# Antibody substitutions against a bacterial YkoF-domain protein

A charged, largely helical surface poses a chemical problem: a binder must replace the water around its side chains with suitable partners while still fitting closely. Here that surface belongs to a bacterial protein with a putative thiamin/hydroxymethyl pyrimidine-binding YkoF domain, and the binder is an antibody Fv. All structures and outcomes come from prediction, with nothing measured in the laboratory.

Target sequence: MSIITAQVSLYPLRQESIGPTIREAVRVFRRRGLNTRVGEMSTLVWGEEQAIFGALQEAFHQAAERGDTVMTVVLSNACPAPGHGSDPAPPGATK

Starting Fv: VH: QVQLVQSGAEVKKPGASVKVSCKASGYTFTSYSMVWVRQAPGQGLEWMGDLYPGDGDAFYSENFKGRVTMTRDTSTSTVYMELSSLRSEDTAVYYCARGPRSGAYLIHWGQGTLVTVSS VL: DIQMTQSPSSLSASVGDRVTITCQASQDIYNHLSWYQQKPGKAPKLLIYYADRLEDGVPSRFSGSGSGQDYTLTISSLQPEDFATYYCLQDFRTPYTFGQGTKLEIK

Structure prediction before any mutation:
């Protein structure tokens, strides 16, 4: 099992608010067992590689149903999990 | 080691509400979503929604039309599912299951709680 | 909502038979499909995840395959303990939905 980190930004085009889109994406990440930290410019997500890619796919599909959408993602296997999460990865995180 | 223990069977009349508890142990309660799935007698499985115990955010299937509410108590590591305006077709076994750390498949399930709605 | 249709709804088979059960999704689900076994009075047990990945502790006679909208669970040589009801679940898009189930009975 490998833990990877994704920096994710969603930009729904020609929409008045991005808040609901971000909240929905965070639900997707959590539902798939991923840790999230919402920042001012992007959301950090970390967890098992397969879960990351599955979550990105669902989140993009969901956002795209509302209209044209841009998602930017920076992936890394070299960054440690964000240190400000007070919970370590649970033992079950390794599958 | 992961254990989900649900409250006991309930018998209710139509129009009442039921609140089923699911007490979790063996893992960090606030780091995993808790999923609820029900199964009517002799029928299939139906996903009802989930709750993230870290902040209490819940997502409900539209199939329940605002009749379901999920809450948690982090001090007792317990999630609750309340279903209101009960109908006879709500007779089912209700399961809690812990959300996974990879994908949405469910490995750890509670023992199930039979709720019977009789007219 | 994504509808999951299992086939067949029930079947009878003998110990040693090769059994296949299919699930068809109403749209692409990109391998976000799992298979569960359920015996009477018990919670479902995960067998296969991500379409073709065997869960730890599940016998190797179980396998999954498929892509897109069409997925298959195969039991290569049926054993007495395999008589149960089998469900598929899509986890691509909420609401997550199960197939209606396939009851596998002893002939």
């Amino acid at each position: 099992m490998s833990i990877i980190t994704a920096q994710v930004s969603l930009y729904p085009l020609r929409q008045e608010s991005i808040g609901p889109t971000i909240r929905e994406a965070v639900r997707v990440f959590r539902r798939r067992g991923l840790n999230t930290r919402v920042g001012e410019m992007s959301t950090l997500v970390w967890g098992e590689e397969q879960a990351i890619f599955g979550a990105l796919q669902e989140a993009f599909h969901q956002a795209a149903e509302r209209g044209d959408t841009v998602m930017t993602v920076v992936l890394s296997n070299a960054c440690p999990a964000p240190g400000h999460g007070s919970d370590p990865a649970p033992p079950g995180a390794t599958k | 080691q992961v254990q989900l223990v649900q409250s006991g069977a309930e018998v209710k009349k139509p129009g009442a509400s039921v609140k089923v508890s699911c007490k979790a142990s063996g893992y960090t309660f606030t780091s995993y979503s808790m999923v609820w799935v029900r199964q009517a007698p002799g029928q299939g499985l139906e996903w009802m929604g989930d709750l993230y115990p870290g902040d209490g955010d819940a997502f409900y299937s539209e199939n329940f039309k605002g009749r379901v509410t999920m809450t948690r108590d982090t001090s007792t590591s317990t999630v609750y599912m309340e279903l209101s305006s009960l109908r006879s077709e709500d007779t089912a076994v209700y399961y809690c299951a812990r959300g996974p750390r990879s994908g949405a498949y469910l490995i750890h399930w509670g023992q199930g709680t039979l709720v019977t709605v009789s007219s | 909502d994504i509808q999951m249709t299992q086939s067949p709804s029930s079947l009878s088979a003998s110990v040693g038979d090769r059994v296949t059960i299919t699930c068809q999704a109403s749209q692409d689900i990109y391998n976000h499909l799992s298979w569960y076994q359920q015996k009477p009075g018990k919670a479902p047990k995960l067998l296969i995840y991500y379409a073709d990945r065997l869960e730890d502790g599940v016998p190797s006679r179980f396998s999954g395959s498929g892509s897109g909208q069409d997925y298959t669970l195969t039991i290569s040589s049926l054993q007495p303990e395999d008589f149960a009801t089998y469900y598929c679940l899509q986890d691509f898009r909420t609401p997550y939905t199960f197939g209606q189930g396939t009851k596998l009975e002893i002939k």

Numbering is sequential along each chain. Antibody residues are labelled VH or VL, and all others are the target's. Initially, VH CDR2 faces helical Arg27, Arg30 and Arg31, while VL reaches Arg31, Arg32 and the helix running from Gln50 to Glu65. Each round is compared with the parent, the best design so far.

## Round 1

With VH Y52F and R101S, the modelled interface deteriorates sharply. VH Tyr52 in CDR2 rested against Arg30, and VH Arg101 in CDR3 touched Ala93 and hydrogen-bonded to the Gly33 backbone. The variant has no reliable pose, leaving the cause unresolved.

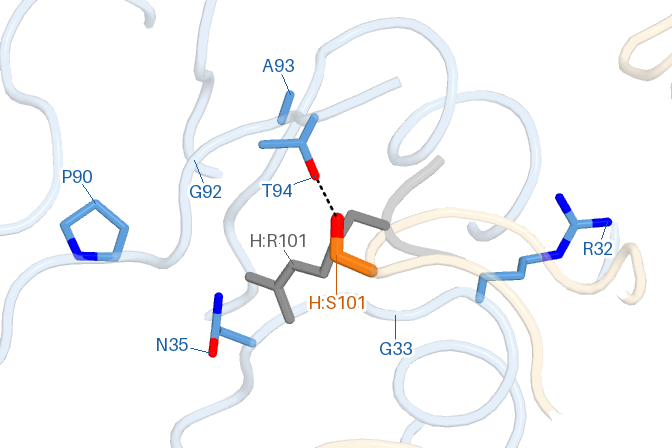
VH R101S near target Gly33 and Ala93, with old side chains gray, new ones orange and target residues blue in all close-ups. Dashes in these pictures mark polar contacts in a single prediction; only those that persist from model to model count as bonds in the text.

## Round 2

VH Y52F with VL Y50G and R93S comes out ahead in the prediction and becomes the parent. VH Phe52 still lies against Arg30, suggesting that the ring suffices without its hydroxyl. In CDR2, VL Gly50 gives up the tyrosine's hydrogen bond to Gln50, and VL Arg53 supplies one instead. In CDR3, VL Ser93 loses the salt bridge to Glu65. These contacts do not obviously explain the gain.

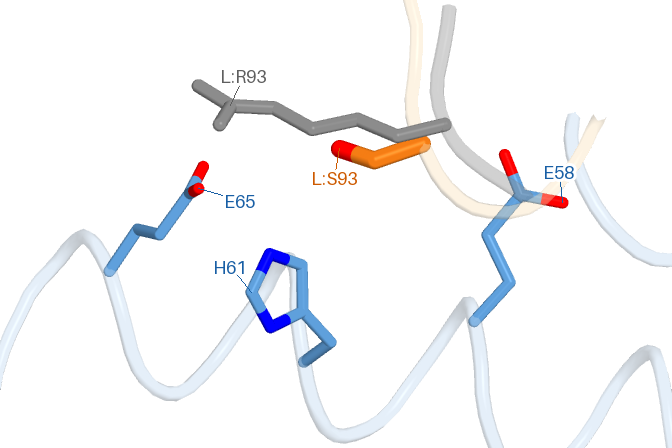
VL R93S beside target Glu58, His61 and Glu65.

## Round 3

Computed binding goes down with VH S31K and S33M, both in CDR1. VH Lys31 finds no steady partner, while VH Met33 packs against Arg31, which the serine only grazed. However, VL His32 loses Gly54 and Gln57, and VL Arg53 its bond to Gln50, possibly outweighing the new packing.

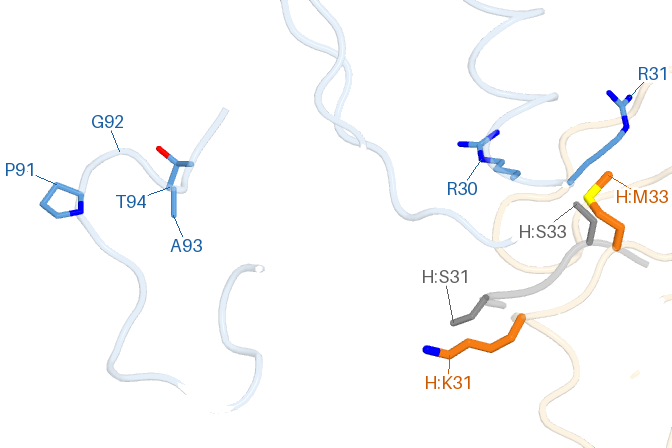
VH S33M and S31K with target Arg30, Arg31 and Pro91.

## Round 4

With VH L106D in CDR3 and VL E55A in CDR2, the modelled interface improves, and both are retained. Neither position contacts the target steadily before or after, so the effect is probably indirect. The pose shifts: VH Ser33 bonds to the Arg30 backbone, VH Phe59 meets Arg31, and VH Pro100 meets Arg32.

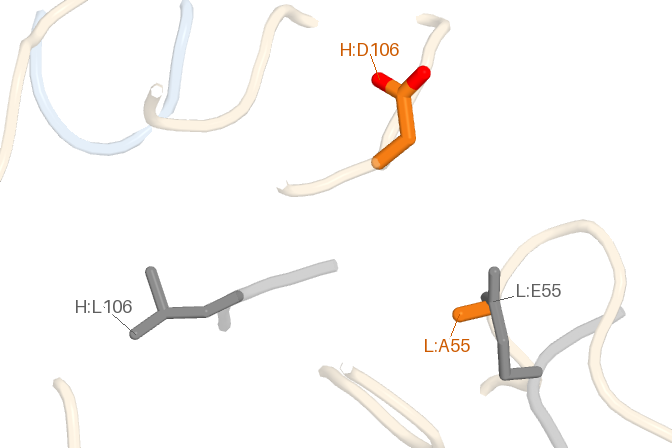
VL E55A and VH L106D, with no target residue close enough to draw.

## Round 5

VH F52S and G103K come out far behind in the prediction, without a dependable pose. Serine removes the ring that covered Arg30, and lysine adds bulk and charge to a CDR3 position that only brushed Glu48. Either could be responsible.

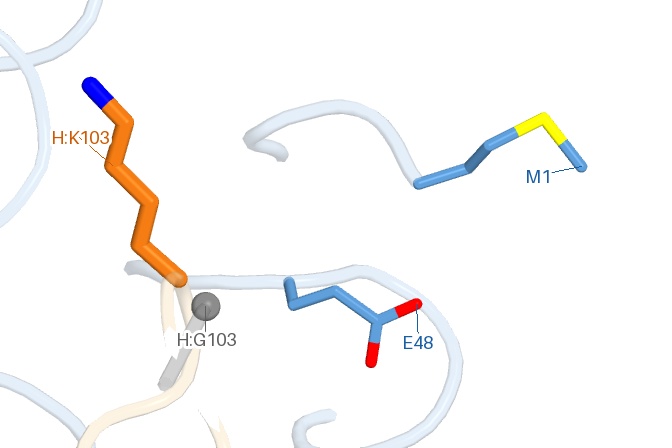
VH G103K near target Met1 and Glu48.

## Round 6

For VH F52W, VH P100Q and VL F92N, computed binding falls steeply and no convincing pose emerges. Three packing contacts are altered together: VH Phe52 on Arg30, VH Pro100 on Arg32, and VL Phe92, in CDR3, on Gln57 and His61. A larger ring and two polar amides may fit these surfaces poorly.

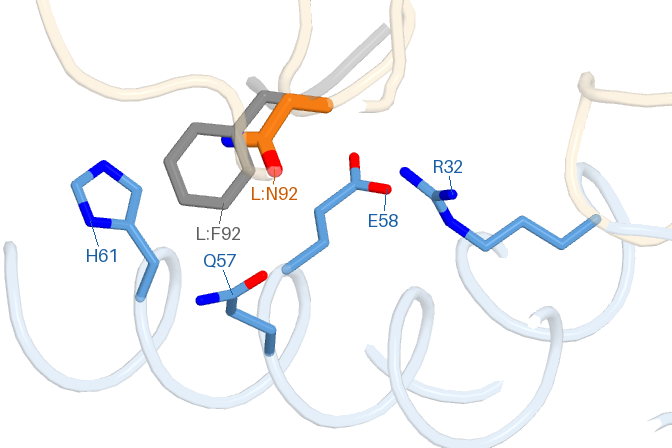
VL F92N laid onto the parent's pose, near target Gln57 and His61.

## Round 7

VH S102R with VL Y30F and Y96L makes the modelled interface deteriorate greatly. In CDR3, VH Arg102 trades a bond to the Glu48 backbone for one to Gly85. In CDR1, VL Phe30 still packs against Gln57. In CDR3, VL Leu96 keeps Arg31 but cannot replace the tyrosine's hydrogen bond to Glu58. VH Asp50 also loses its Arg31 salt bridge, so weaker polar pairing is a plausible cause.

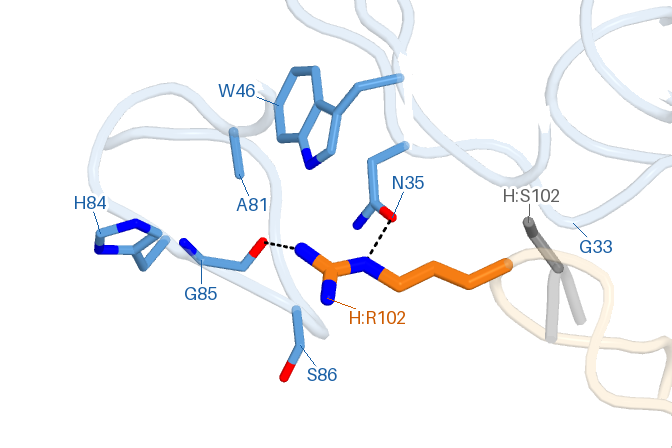
VH S102R with target Gly33, His84 and Gly85.

## Round 8

The combination VL Y30Q, T94Y and Y96D finishes far behind in the prediction. VL Gln30 hydrogen-bonds to Gln57, and VL Tyr94, in CDR3, packs against Arg27 and Arg31. VL Asp96 abandons Glu58 and pairs with Arg31, which VH Asp50 loses. The new salt bridge therefore appears to replace an existing one.

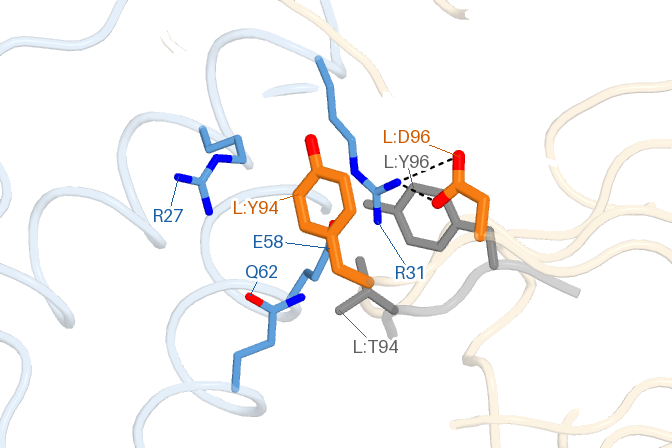
VL T94Y and Y96D among target Arg27, Arg31 and Glu58.

## Round 9

Computed binding goes far down with VH S102Q and VL T94E. VH Gln102 preserves the bonds to the Gly33 and Glu48 backbones. VL Glu94 forms salt bridges with Arg27 and Arg31, whereas threonine only skimmed Arg31 and Gln62. Meanwhile VH Asp57 loses its Arg27 bridge and VH Phe59 leaves Arg31, suggesting competition for arginines already engaged.

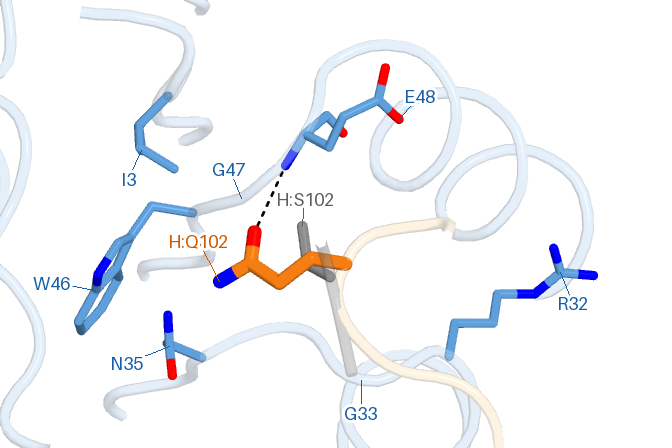
VH S102Q near target Gly33 and Glu48.

## Round 10

The modelled interface deteriorates markedly with VH A58V, VH P100K and VL D91N. VH Val58 in CDR2 remains marginal to Arg27, and VL Asn91 in CDR3 keeps its backbone bond to Arg32. VH Lys100 loses proline's packing on Arg32, and the bonds from VH Ser33 to Arg30 and VH Arg101 to Asn35 disappear. Adding a cation and removing an anion near arginines may both hurt.

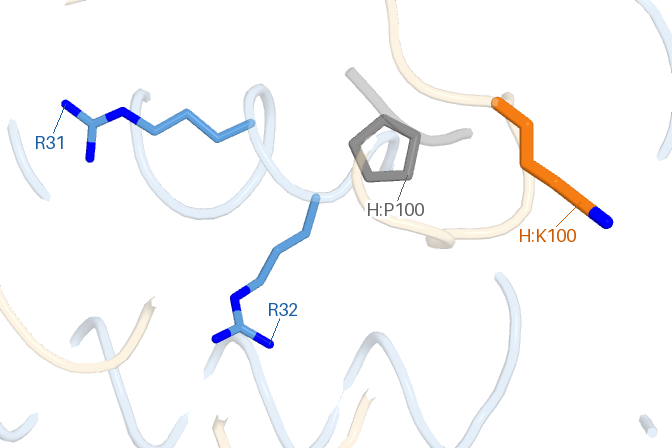
VH P100K beside target Arg31 and Arg32.

## Round 11

VH D50L, VH S102Y and VL Y30R fall far behind in the prediction, with no trustworthy pose. Leucine cannot reproduce the salt bridge from VH Asp50, in CDR2, to Arg31. That is a plausible cost, but the added bulk at VH 102 and the lost ring against Gln57 are confounded with it.

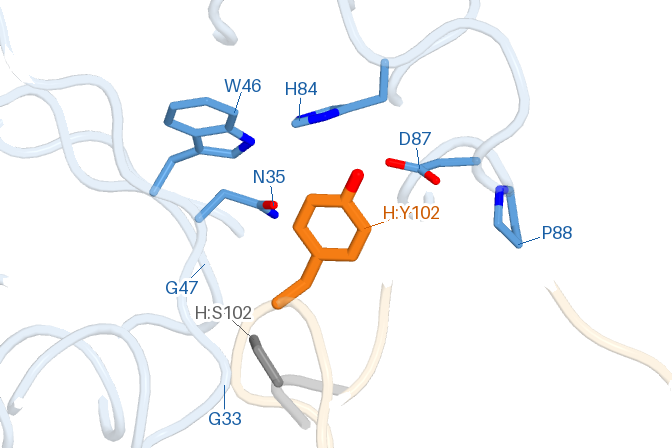
VH S102Y near target Gly33, Trp46 and His84.

## Round 12

With VH S31K, S33M and R101S, computed binding goes up, giving a new parent. VH Met33 exchanges serine's bond to the Arg30 backbone for packing against Arg30 and Arg31, whose long stems suit a flexible nonpolar chain. VH Lys31 has no steady contact, and VH Ser101 gives up the bond to Asn35. All three appeared in rejected variants, so their value apparently depends on the accompanying residues.

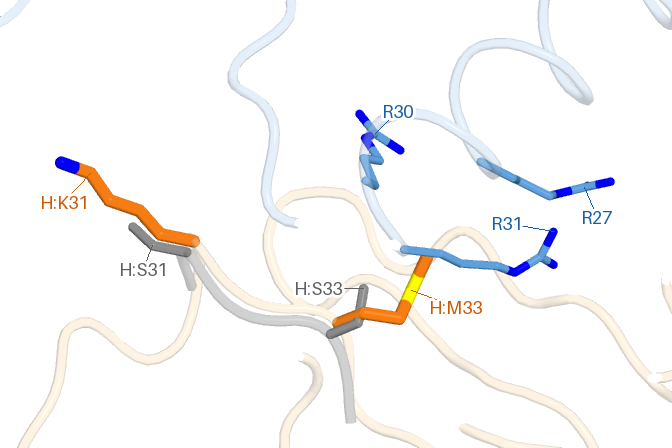
VH S33M and S31K with target Arg27, Arg30 and Arg31.

## Round 13

VL R53K and F92A come out behind in the prediction. The shorter VL Lys53 loses the hydrogen bond to Gln50, and VL Ala92 cannot cover Gln57 and His61 as phenylalanine did. New contacts, including VL Tyr30 on His61 and VL Ser93 with Glu65, apparently fail to compensate.

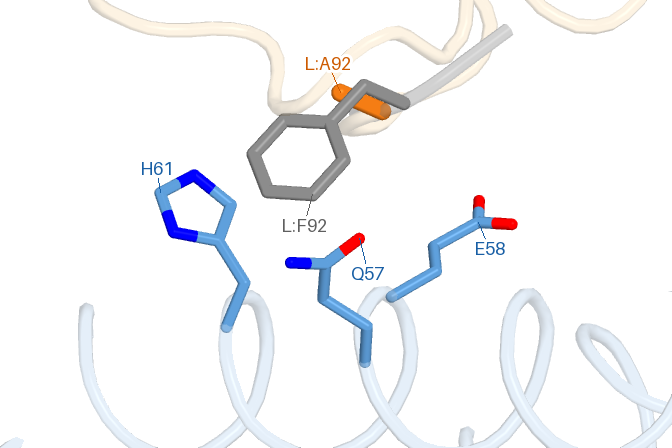
VL F92A beside target Gln57, Glu58 and His61.

## Round 14

Under VH S102G and VL Y96H, the modelled interface deteriorates. VH Gly102 bonds through its backbone to Gly33 and Glu48. VL His96 loses Glu58 and scarcely reaches Arg31, again suggesting that tyrosine's length and hydroxyl matter, although glycine's flexibility could contribute.

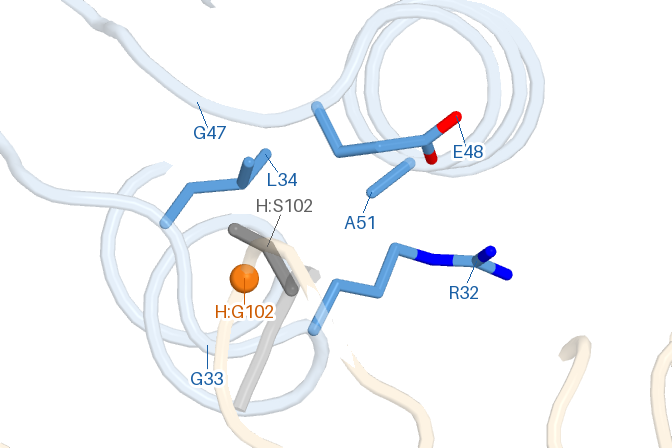
VH S102G near target Gly33 and Glu48.

## Round 15

Computed binding is essentially unchanged by VH A104T and VL T94V, and the parent stays. VH 104, in CDR3, has no steady contact in either form. VL Val94, similar in size to threonine, keeps the same glancing contact with Arg31 and Gln62.

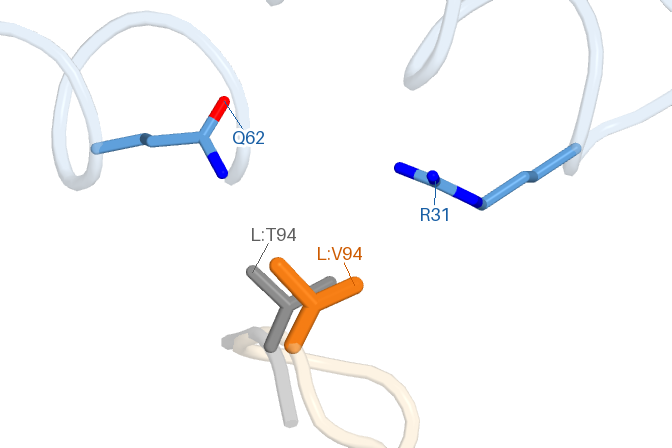
VL T94V near target Arg31 and Gln62.

## Round 16

With VH D50H, VH D57Y and VL Y96Q, the modelled interface deteriorates severely and no pose is secure. The parent's salt bridges from VH Asp50 to Arg31 and VH Asp57 to Arg27 lose their acids, and the ring spanning Arg31 and Glu58 is removed. Poorer charge complementarity is a likely contributor.

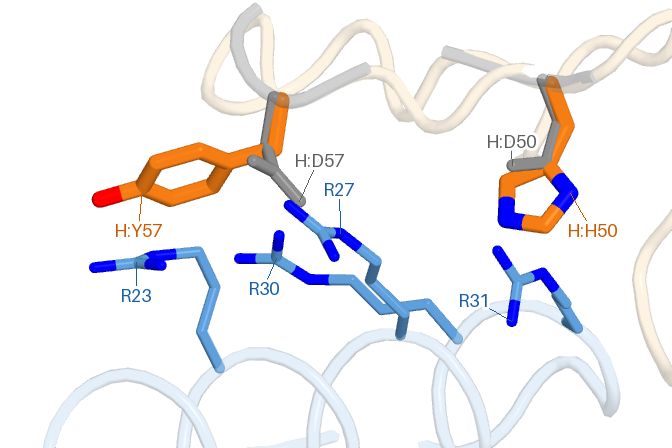
VH D57Y and D50H laid onto the parent's pose, with target Arg23, Arg27, Arg30 and Arg31.

## Round 17

VH F52H with VL R53N and S93T comes out behind in the prediction. VH His52 stays against Arg30 and VL Thr93 gains packing on His61. However, VL Asn53 loses the Gln50 bond, perhaps for lack of reach, and VH Pro100 leaves Arg32.

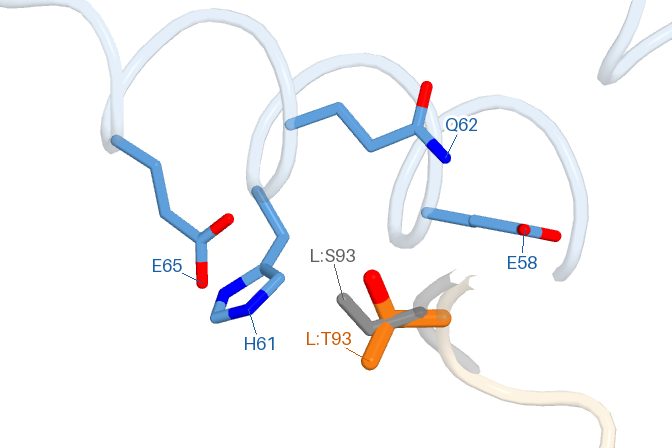
VL S93T near target Glu58, His61 and Glu65.

## What the target wants

The best design comes from round 12. It carries VH S31K, S33M, Y52F, R101S and L106D, and VL Y50G, E55A and R93S. Its computed binding is far above that of the starting Fv, with moderate confidence in the interface.

Final Fv: VH: QVQLVQSGAEVKKPGASVKVSCKASGYTFTKYMMVWVRQAPGQGLEWMGDLFPGDGDAFYSENFKGRVTMTRDTSTSTVYMELSSLRSEDTAVYYCARGPSSGAYDIHWGQGTLVTVSS VL: DIQMTQSPSSLSASVGDRVTITCQASQDIYNHLSWYQQKPGKAPKLLIYGADRLADGVPSRFSGSGSGQDYTLTISSLQPEDFATYYCLQDFSTPYTFGQGTKLEIK

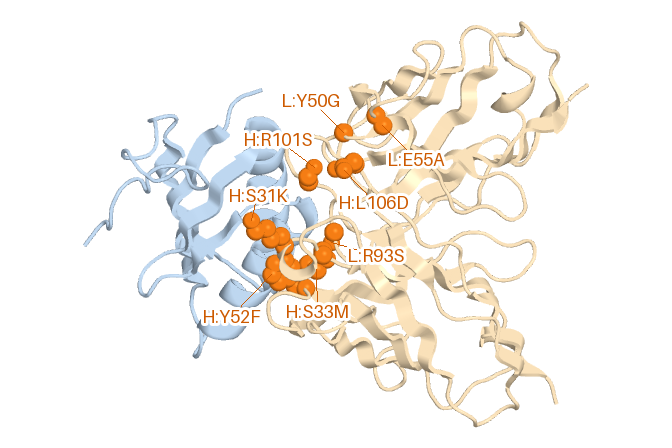
The final complex, with the target pale blue, the binder pale orange and side chains that differ from the start as orange spheres.

The predictions favor meeting the target's arginines with both charge and packing. VH Asp50, Asp55 and Asp57 pair with Arg31, Arg30 and Arg27, respectively, while VH Met33, Phe52, Phe59 and Pro100 lie against these arginines and Arg32. A small VH Ser102 bonds to the Glu48 backbone, and the VL Asp91 backbone to Arg32.

On the other helix, they favor rings and far-reaching hydrogen-bond donors: VL Tyr30, His32 and Phe92 around Gln57 and His61, VL Arg53 at Gln50, and VL Tyr96 linking Glu58 with Arg31.

They disfavor removing the VH 50 or 57 acids, adding competing acids at VL 94 or 96, enlarging VH 102, and replacing VH Phe52, VH Pro100, VL Arg53, VL Phe92 or VL Tyr96. Because every round combines substitutions, these individual preferences remain inferences.